Biochemist: The target is a STAS domain-containing protein from Actinoallomurus: MVKDLDVDVTDVSGPIAVLTVKGELNLYTSGGFRTAVRGAGGHGHPHLILDVSGVPFCDSSGLSALIMLHRWAGEAGGSFTLAAVPDRMARLLQMSGVDQTIPIQPTVREALERHPHRGDRTSAPQG
The starting design is a 64-residue minibinder: MSEEERLHKIFQYLLEGIILREERGLSDEQFKRVMEKLAEENFDDPEDKETFYEFFRNYMRRQA

Backbone model:
Amino acid sequence: MVKDLDVDVTDVSGPIAVLTVKGELNLYTSGGFRTAVRGAGGHGHPHLILDVSGVPFCDSSGLSALIMLHRWAGEAGGSFTLAAVPDRMARLLQMSGVDQTIPIQPTVREALERHPHRGDRTSAPQG
Amino acid sequence: MSEEERLHKIFQYLLEGIILREERGLSDEQFKRVMEKLAEENFDDPEDKETFYEFFRNYMRRQA
């Protein structure tokens, strides 16, 4: 059964947007996931924090999507951070070594508080 | 192959090698040899090999 995945902008703090993700990251949802995140990041908020507390499952296609978004954000002059990673997903990120490439914070609050651009003004969108 | 498909393939082989190590109890030397073989046999593009080795090194750093 193909499961849906939802991405919503749930907070904004200057150049930082918090996106909340719900559903499974798999072969069927990874394309839509990437498109939705890139759409949210193209509107003056180059720094993205993804709240993945609602993502109970991620596989190799999910890992691919996460790395592509991390690369895309960096190329656009922004950043890409995961927050509130569930235990099962955290295990996969550790096994793959992706946790050493993509910044991870225990909570959205900590991701915001520790963000290098906390308090910065919103810049013009970068492509 | 698209960039997404290339990365997907990289993670598929990376995880296969890591799971093999864990299931078989491979030594560090055996594991390194398996991962080198996986990289050389399955990726022609040097950039794809480098990405595979980047994540392999990340995994090994955690084990140290």
């Amino acid at each position: 059964m193909v499961k849906d995945l939802d991405v919503d902008v749930t907070d904004v703090s200057g150049p930082i947007a918090v996106l909340t993700v719900k559903g499974e990251l798999n072969l069927y949802t990874s394309g839509g996931f990437r498109t939705a995140v890139r759409g949210a990041g193209g509107h003056g908020h180059p720094h993205l924090i993804l709240d993945v507390s609602g993502v109970p499952f991620c596989d190799s296609s999910g890992l691919s999507a996460l790395i592509m978004l991390h690369r895309w954000a960096g190329e656009a002059g922004g950043s890409f951070t995961l927050a509130a990673v569930p235990d099962r997903m955290a295990r996969l990120l550790q096994m793959s070594g992706v946790d050493q490439t993509i910044p991870i914070q225990p909570t959205v609050r900590e991701a915001l508080e520790r963000h290098p651009h906390r308090g910065d003004r919103t810049s013009a969108p970068q492509g | 192959m698209s960039e997404e498909e290339r990365l997907h393939k990289i993670f598929q082989y990376l995880l296969e090698g890591i799971i093999l190590r864990e299931e078989r109890g491979l030594s560090d030397e055996q594991f390194k040899r398996v991962m080198e073989k996986l990289a050389e046999e399955n990726f022609d593009d040097p950039e794809d090999k480098e990405t595979f080795y980047e994540f392999f090194r990340n995994y090994m750093r955690r084990q140290a």

Where do they meet?

Structural biologist: The binder's first and third helices cover a mostly helical site. The target's Leu63, Ile67, Met68, Leu92, Met95 and Val98 offer hydrophobic surface, with serines and charged residues nearby. All structures and effects here are predictions, with no measurements behind them.

Biochemist: What does H8A/A64Q do to the binder?

Structural biologist: It is predicted to improve binding and becomes the incumbent, the best design so far. His8, in the first helix, hydrogen-bonds to the target's Ser60 and rests against Ser61; alanine only grazes them. The binder's terminal residue 64 makes no lasting contact either way. This pair alone cannot show which replacement helps.

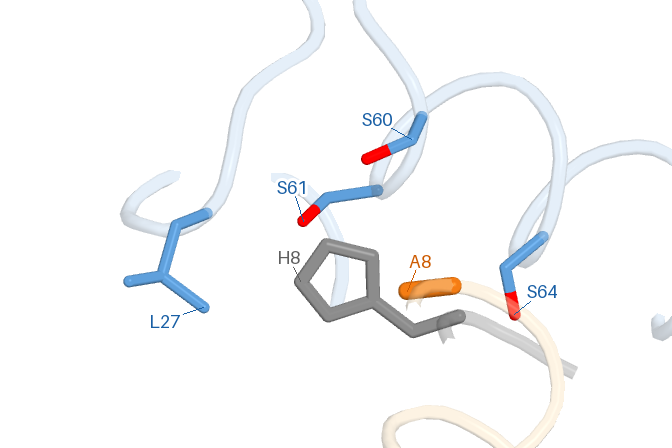
H8A, old side chain gray and new orange, with the target's Leu27, Ser60, Ser61 and Ser64 in blue. The close-ups each come from a single predicted structure, whose polar contacts are dashed; the text counts only contacts that most of the models share.

Biochemist: And F11T?

Structural biologist: Predicted affinity is far lower, with no reliable binding pose. The first helix's Phe11 nestles among the target's Ser60, Leu63, Ser64, Ile67, Ser96 and Val98. Small, polar threonine presumably cannot fill that space.

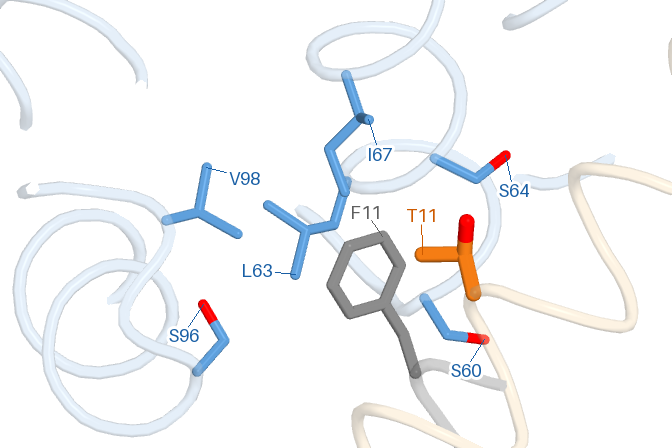
F11T beside the target's Leu63, Ile67, Ser96 and Val98.

Biochemist: What about R21A, further along that helix?

Structural biologist: It is expected to be a stronger binder and joins the incumbent. Neither side chain steadily touches the target, so contacts leave the gain unexplained.

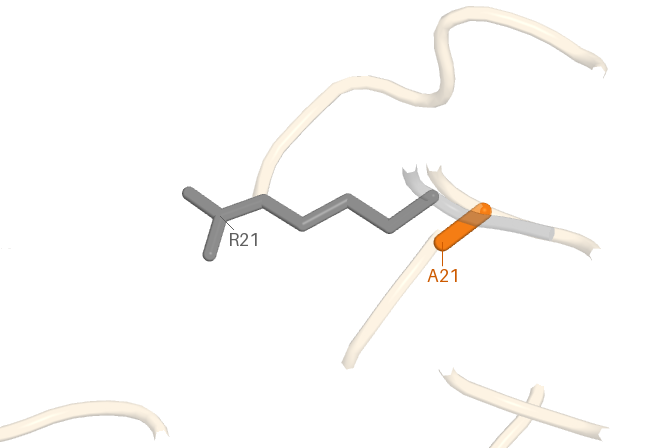
R21A, with no target residue close enough to draw.

Biochemist: How does L15A fare?

Structural biologist: It is predicted to impair binding severely. Leu15 reaches from the first helix to the target's Leu92, Met95 and Ser96. With alanine no dependable pose emerges, suggesting that this patch needs a substantial hydrophobic partner.

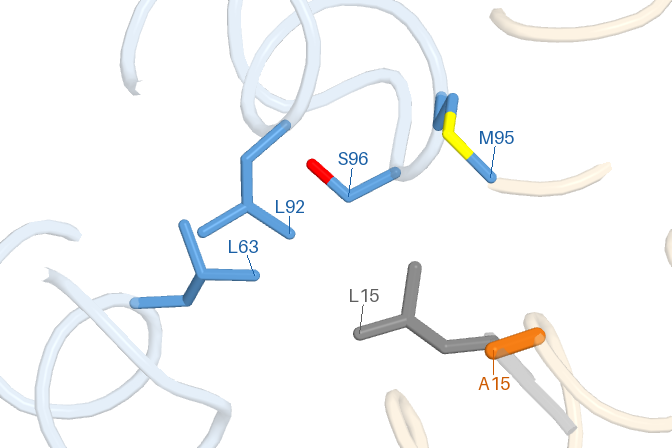
L15A near the target's Leu63, Leu92, Met95 and Ser96.

Biochemist: And Q12K, in the same helix?

Structural biologist: Predicted affinity is lower. Both residues merely brush the target's Ser60. Elsewhere, the binder's Phe55 loses contact with the target's Gly97, while the binder's Arg62 gains a hydrogen bond to the target's Gln94 backbone. The cause is unclear.

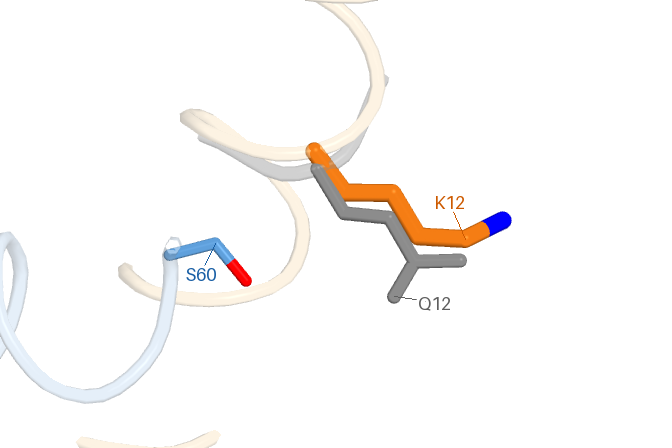
Q12K beside the target's Ser60.

Biochemist: What happens with Q12L/L15Q?

Structural biologist: This design is expected to be a much weaker binder, and its placement is uncertain. Gln12 only skims the target, whereas Leu15 covers its Leu92 and Met95. Given L15A, losing that leucine is the likelier cause, though the replacements are not separated here.

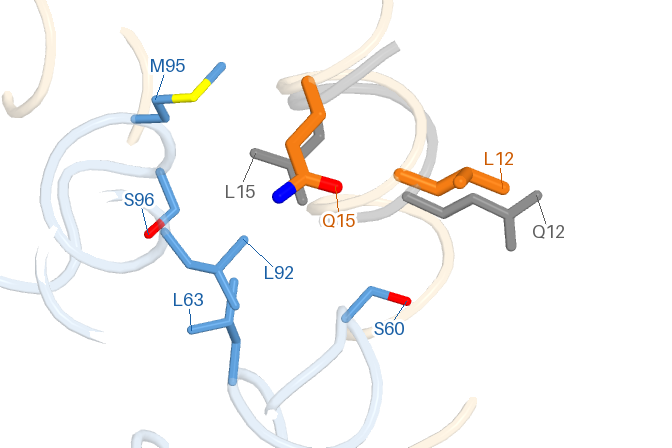
Q12L/L15Q with the target's Ser60, Leu92 and Met95.

Biochemist: What of E4S, near the start of that helix?

Structural biologist: Predicted affinity is about the same, so the incumbent stays. Glu4 forms a salt bridge with the target's Arg34, hydrogen-bonds to Ser30 and touches Met68. Serine keeps only the backbone hydrogen bond with the target's Ser64. The glutamate's contacts seem dispensable, perhaps because water competes for polar partners.

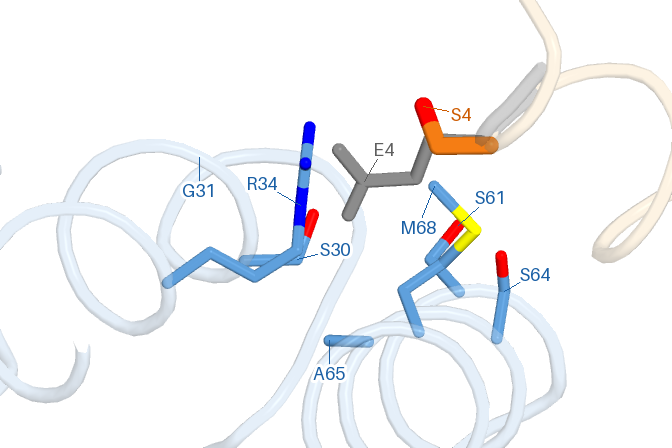
E4S with the target's Ser30, Arg34, Ser64 and Met68.

Biochemist: And I19V?

Structural biologist: It is predicted to leave binding essentially unchanged and is not kept. The first helix's Ile19 leans on the target's Met95, which valine hardly reaches, so that contact apparently matters little.

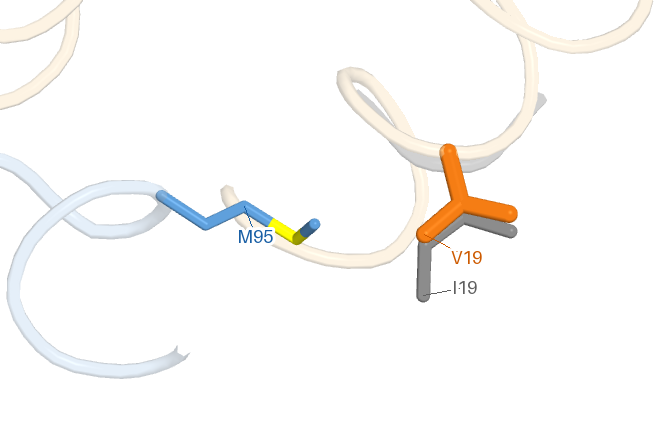
I19V beside the target's Met95.

Biochemist: What about its neighbor, I18V?

Structural biologist: That is predicted to improve binding greatly, making a new incumbent. Both residues pack against the target's Met95. Valine, one carbon smaller, may let the helix settle more comfortably, but the contacts do not establish why.

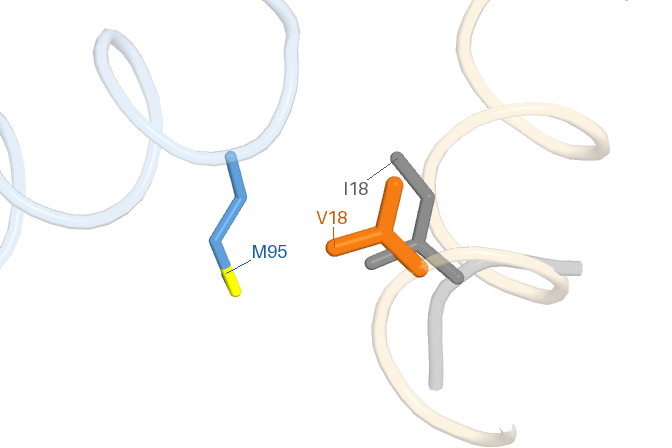
I18V beside the target's Met95.

Biochemist: How does E22K compare?

Structural biologist: Predicted affinity is much lower. Late in the first helix, the incumbent's Glu22 forms a salt bridge with the target's Arg91. Lysine holds no steady contact, and its positive charge probably repels that arginine.

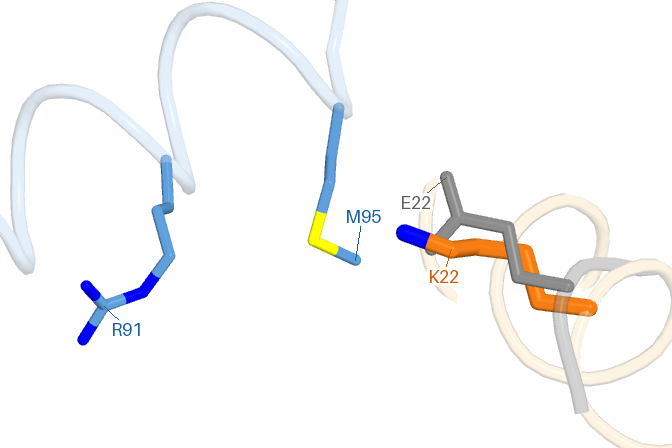
E22K near the target's Arg91 and Met95.

Biochemist: And E5Q/I19M, both in the first helix?

Structural biologist: The design is expected to bind about as well as the incumbent, which stands. Position 5 stays clear of the target. Ile19 now only grazes the target's Met95; methionine packs against it, without evident benefit for the pair.

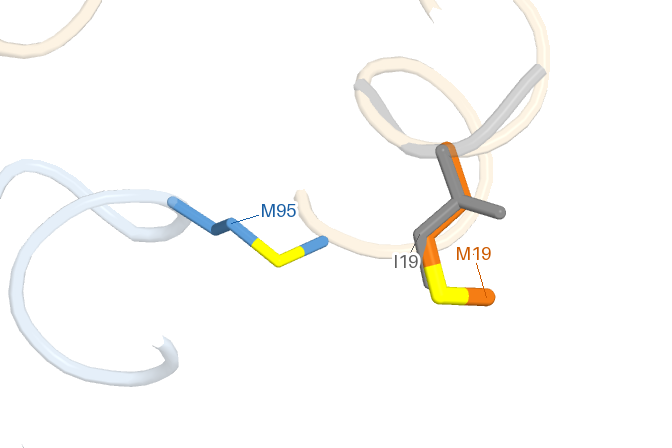
I19M beside the target's Met95.

Biochemist: What does M35L do in the second helix?

Structural biologist: It is predicted to impair binding. Neither residue engages the target, so the interface offers no explanation; the binder's own packing might be affected.

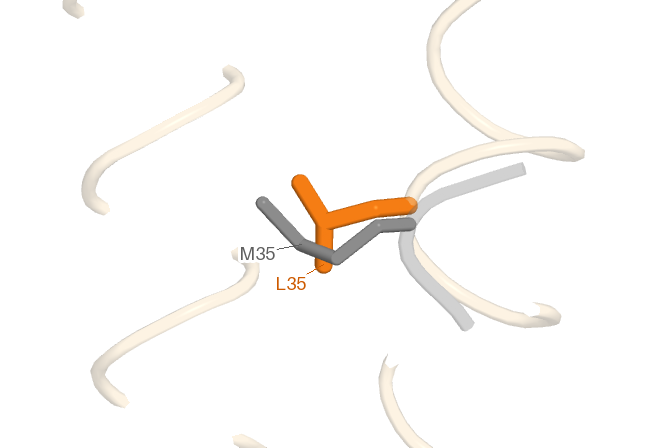
M35L, with no target residue within drawing range.

Biochemist: And F43L, in a binder loop?

Structural biologist: Predicted affinity hardly moves, and the incumbent remains. Both side chains lack persistent target contacts.

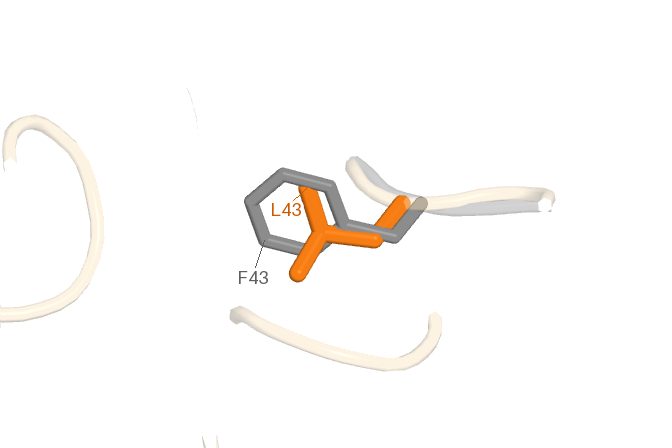
F43L, with no target residue near enough to show.

Biochemist: What about F55W, in the third helix?

Structural biologist: It is expected to be a weaker binder. Tryptophan retains phenylalanine's contacts with the target's Ile67, Gly97 and Val98. However, the binder's Asn58 loses its packing and hydrogen bond to that glycine, and the binder's Leu7 leaves the target's Met68. The larger ring may shift the interface, and new contacts from the binder's Glu4, Ala8 and Arg62 apparently fail to compensate.

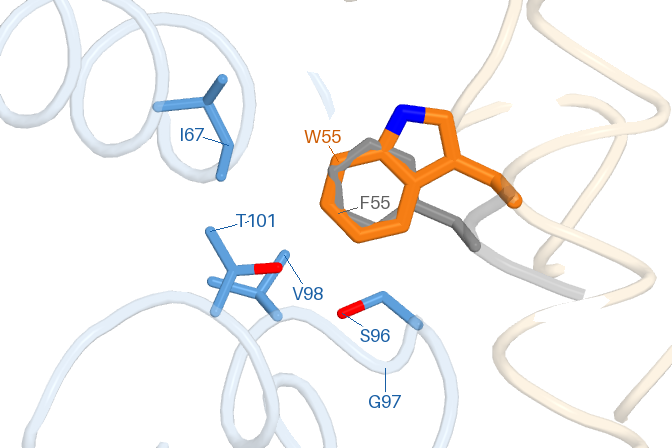
F55W with the target's Ile67, Gly97 and Val98.

Biochemist: And K32R/D44S?

Structural biologist: Binding is predicted to stay much the same, so neither is adopted. These positions, in the second helix and a loop, have no stable target contact before or after.

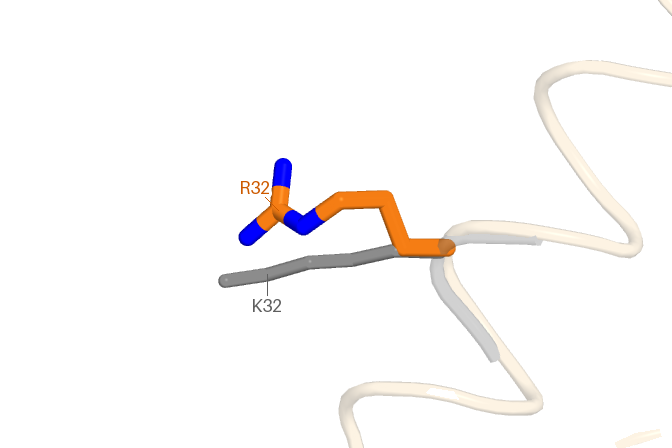
K32R, with no target residue close enough to appear.

Biochemist: What happens on restoring histidine with A8H?

Structural biologist: Predicted affinity is lower. Alanine barely meets the target's serines, whereas histidine packs against and hydrogen-bonds to Ser60 and Ser61. The binder's Glu4 also trades packing on the target's Arg34 for Met68. With the binder's Gln64 retained, this isolates position 8 and supports alanine's role in the earlier gain. Histidine's bulk or loss of surrounding water may cost more than its bonds repay.

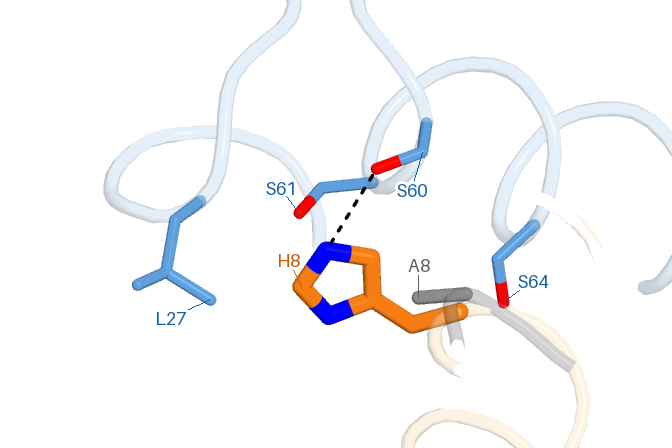
A8H with the target's Leu27, Ser60, Ser61 and Ser64.

Biochemist: And L7A, next door?

Structural biologist: It is predicted to impair binding sharply, leaving no trustworthy pose. Leu7 lies across the target's Ser64, Ile67 and Met68, a largely hydrophobic surface that alanine is probably too short to cover.

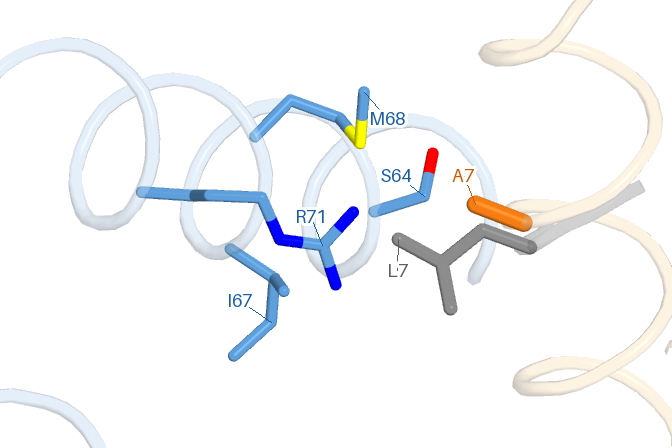
L7A with the target's Ser64, Ile67, Met68 and Arg71.

Biochemist: How does I19M/R24K fare?

Structural biologist: Predicted affinity matches the incumbent's closely, and it is not kept. Methionine again makes fuller contact with the target's Met95, while position 24, also in the first helix, remains out of contact.

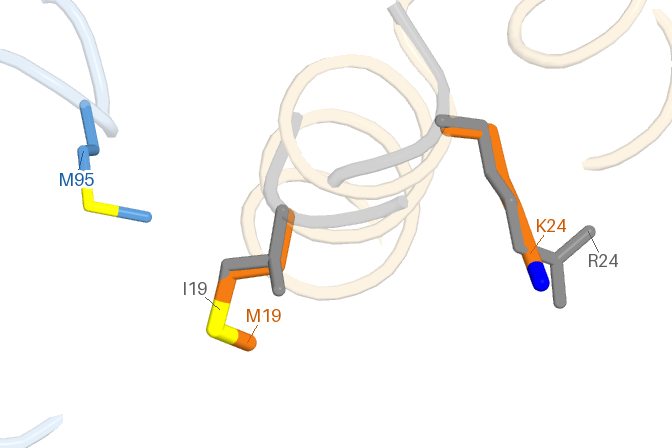
I19M/R24K with the target's Met95.

Biochemist: Which design is best overall?

Structural biologist: The one carrying H8A/I18V/R21A/A64Q, which has a confidently modelled interface and is expected to be a far stronger binder than the start.
Its sequence is: MSEEERLAKIFQYLLEGVILAEERGLSDEQFKRVMEKLAEENFDDPEDKETFYEFFRNYMRRQQ

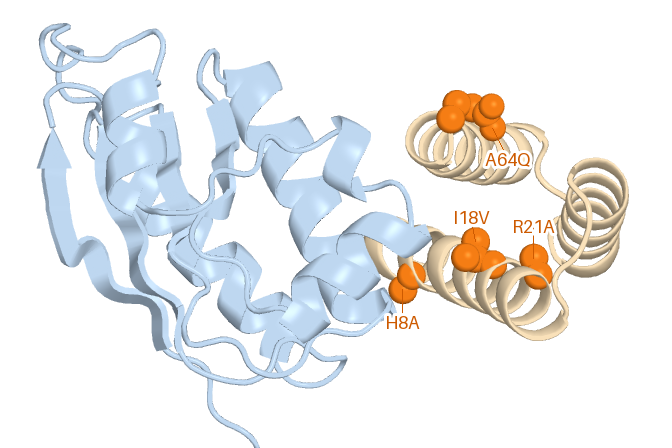
The final complex, target pale blue and binder pale orange, with side chains differing from the start as orange spheres.

Biochemist: So what does this target want?

Structural biologist: The predictions favor a hydrophobic stripe along the binder's first helix: Leu7 against the target's Ile67 and Met68, Phe11 between its Leu63 and Val98, and Leu15 against its Leu92 and Met95. They also favor modest side chains at two spots, Ala8 facing the target's serines and Val18 on its Met95, plus an acidic residue 22 opposite its Arg91. Binder position 21 prefers alanine to arginine, while positions 4 and 19 tolerate the changes tried.

On the third helix, Phe55 suits the target's Ile67, Gly97 and Val98. The binder's Asn58 and Arg62 add polar links to the target's Gly97 backbone and Asp99 respectively, though neither is varied. The predictions argue against shrinking binder residues 7, 11 or 15, and against histidine at 8, lysine at 12 or 22, leucine at 35 and tryptophan at 55.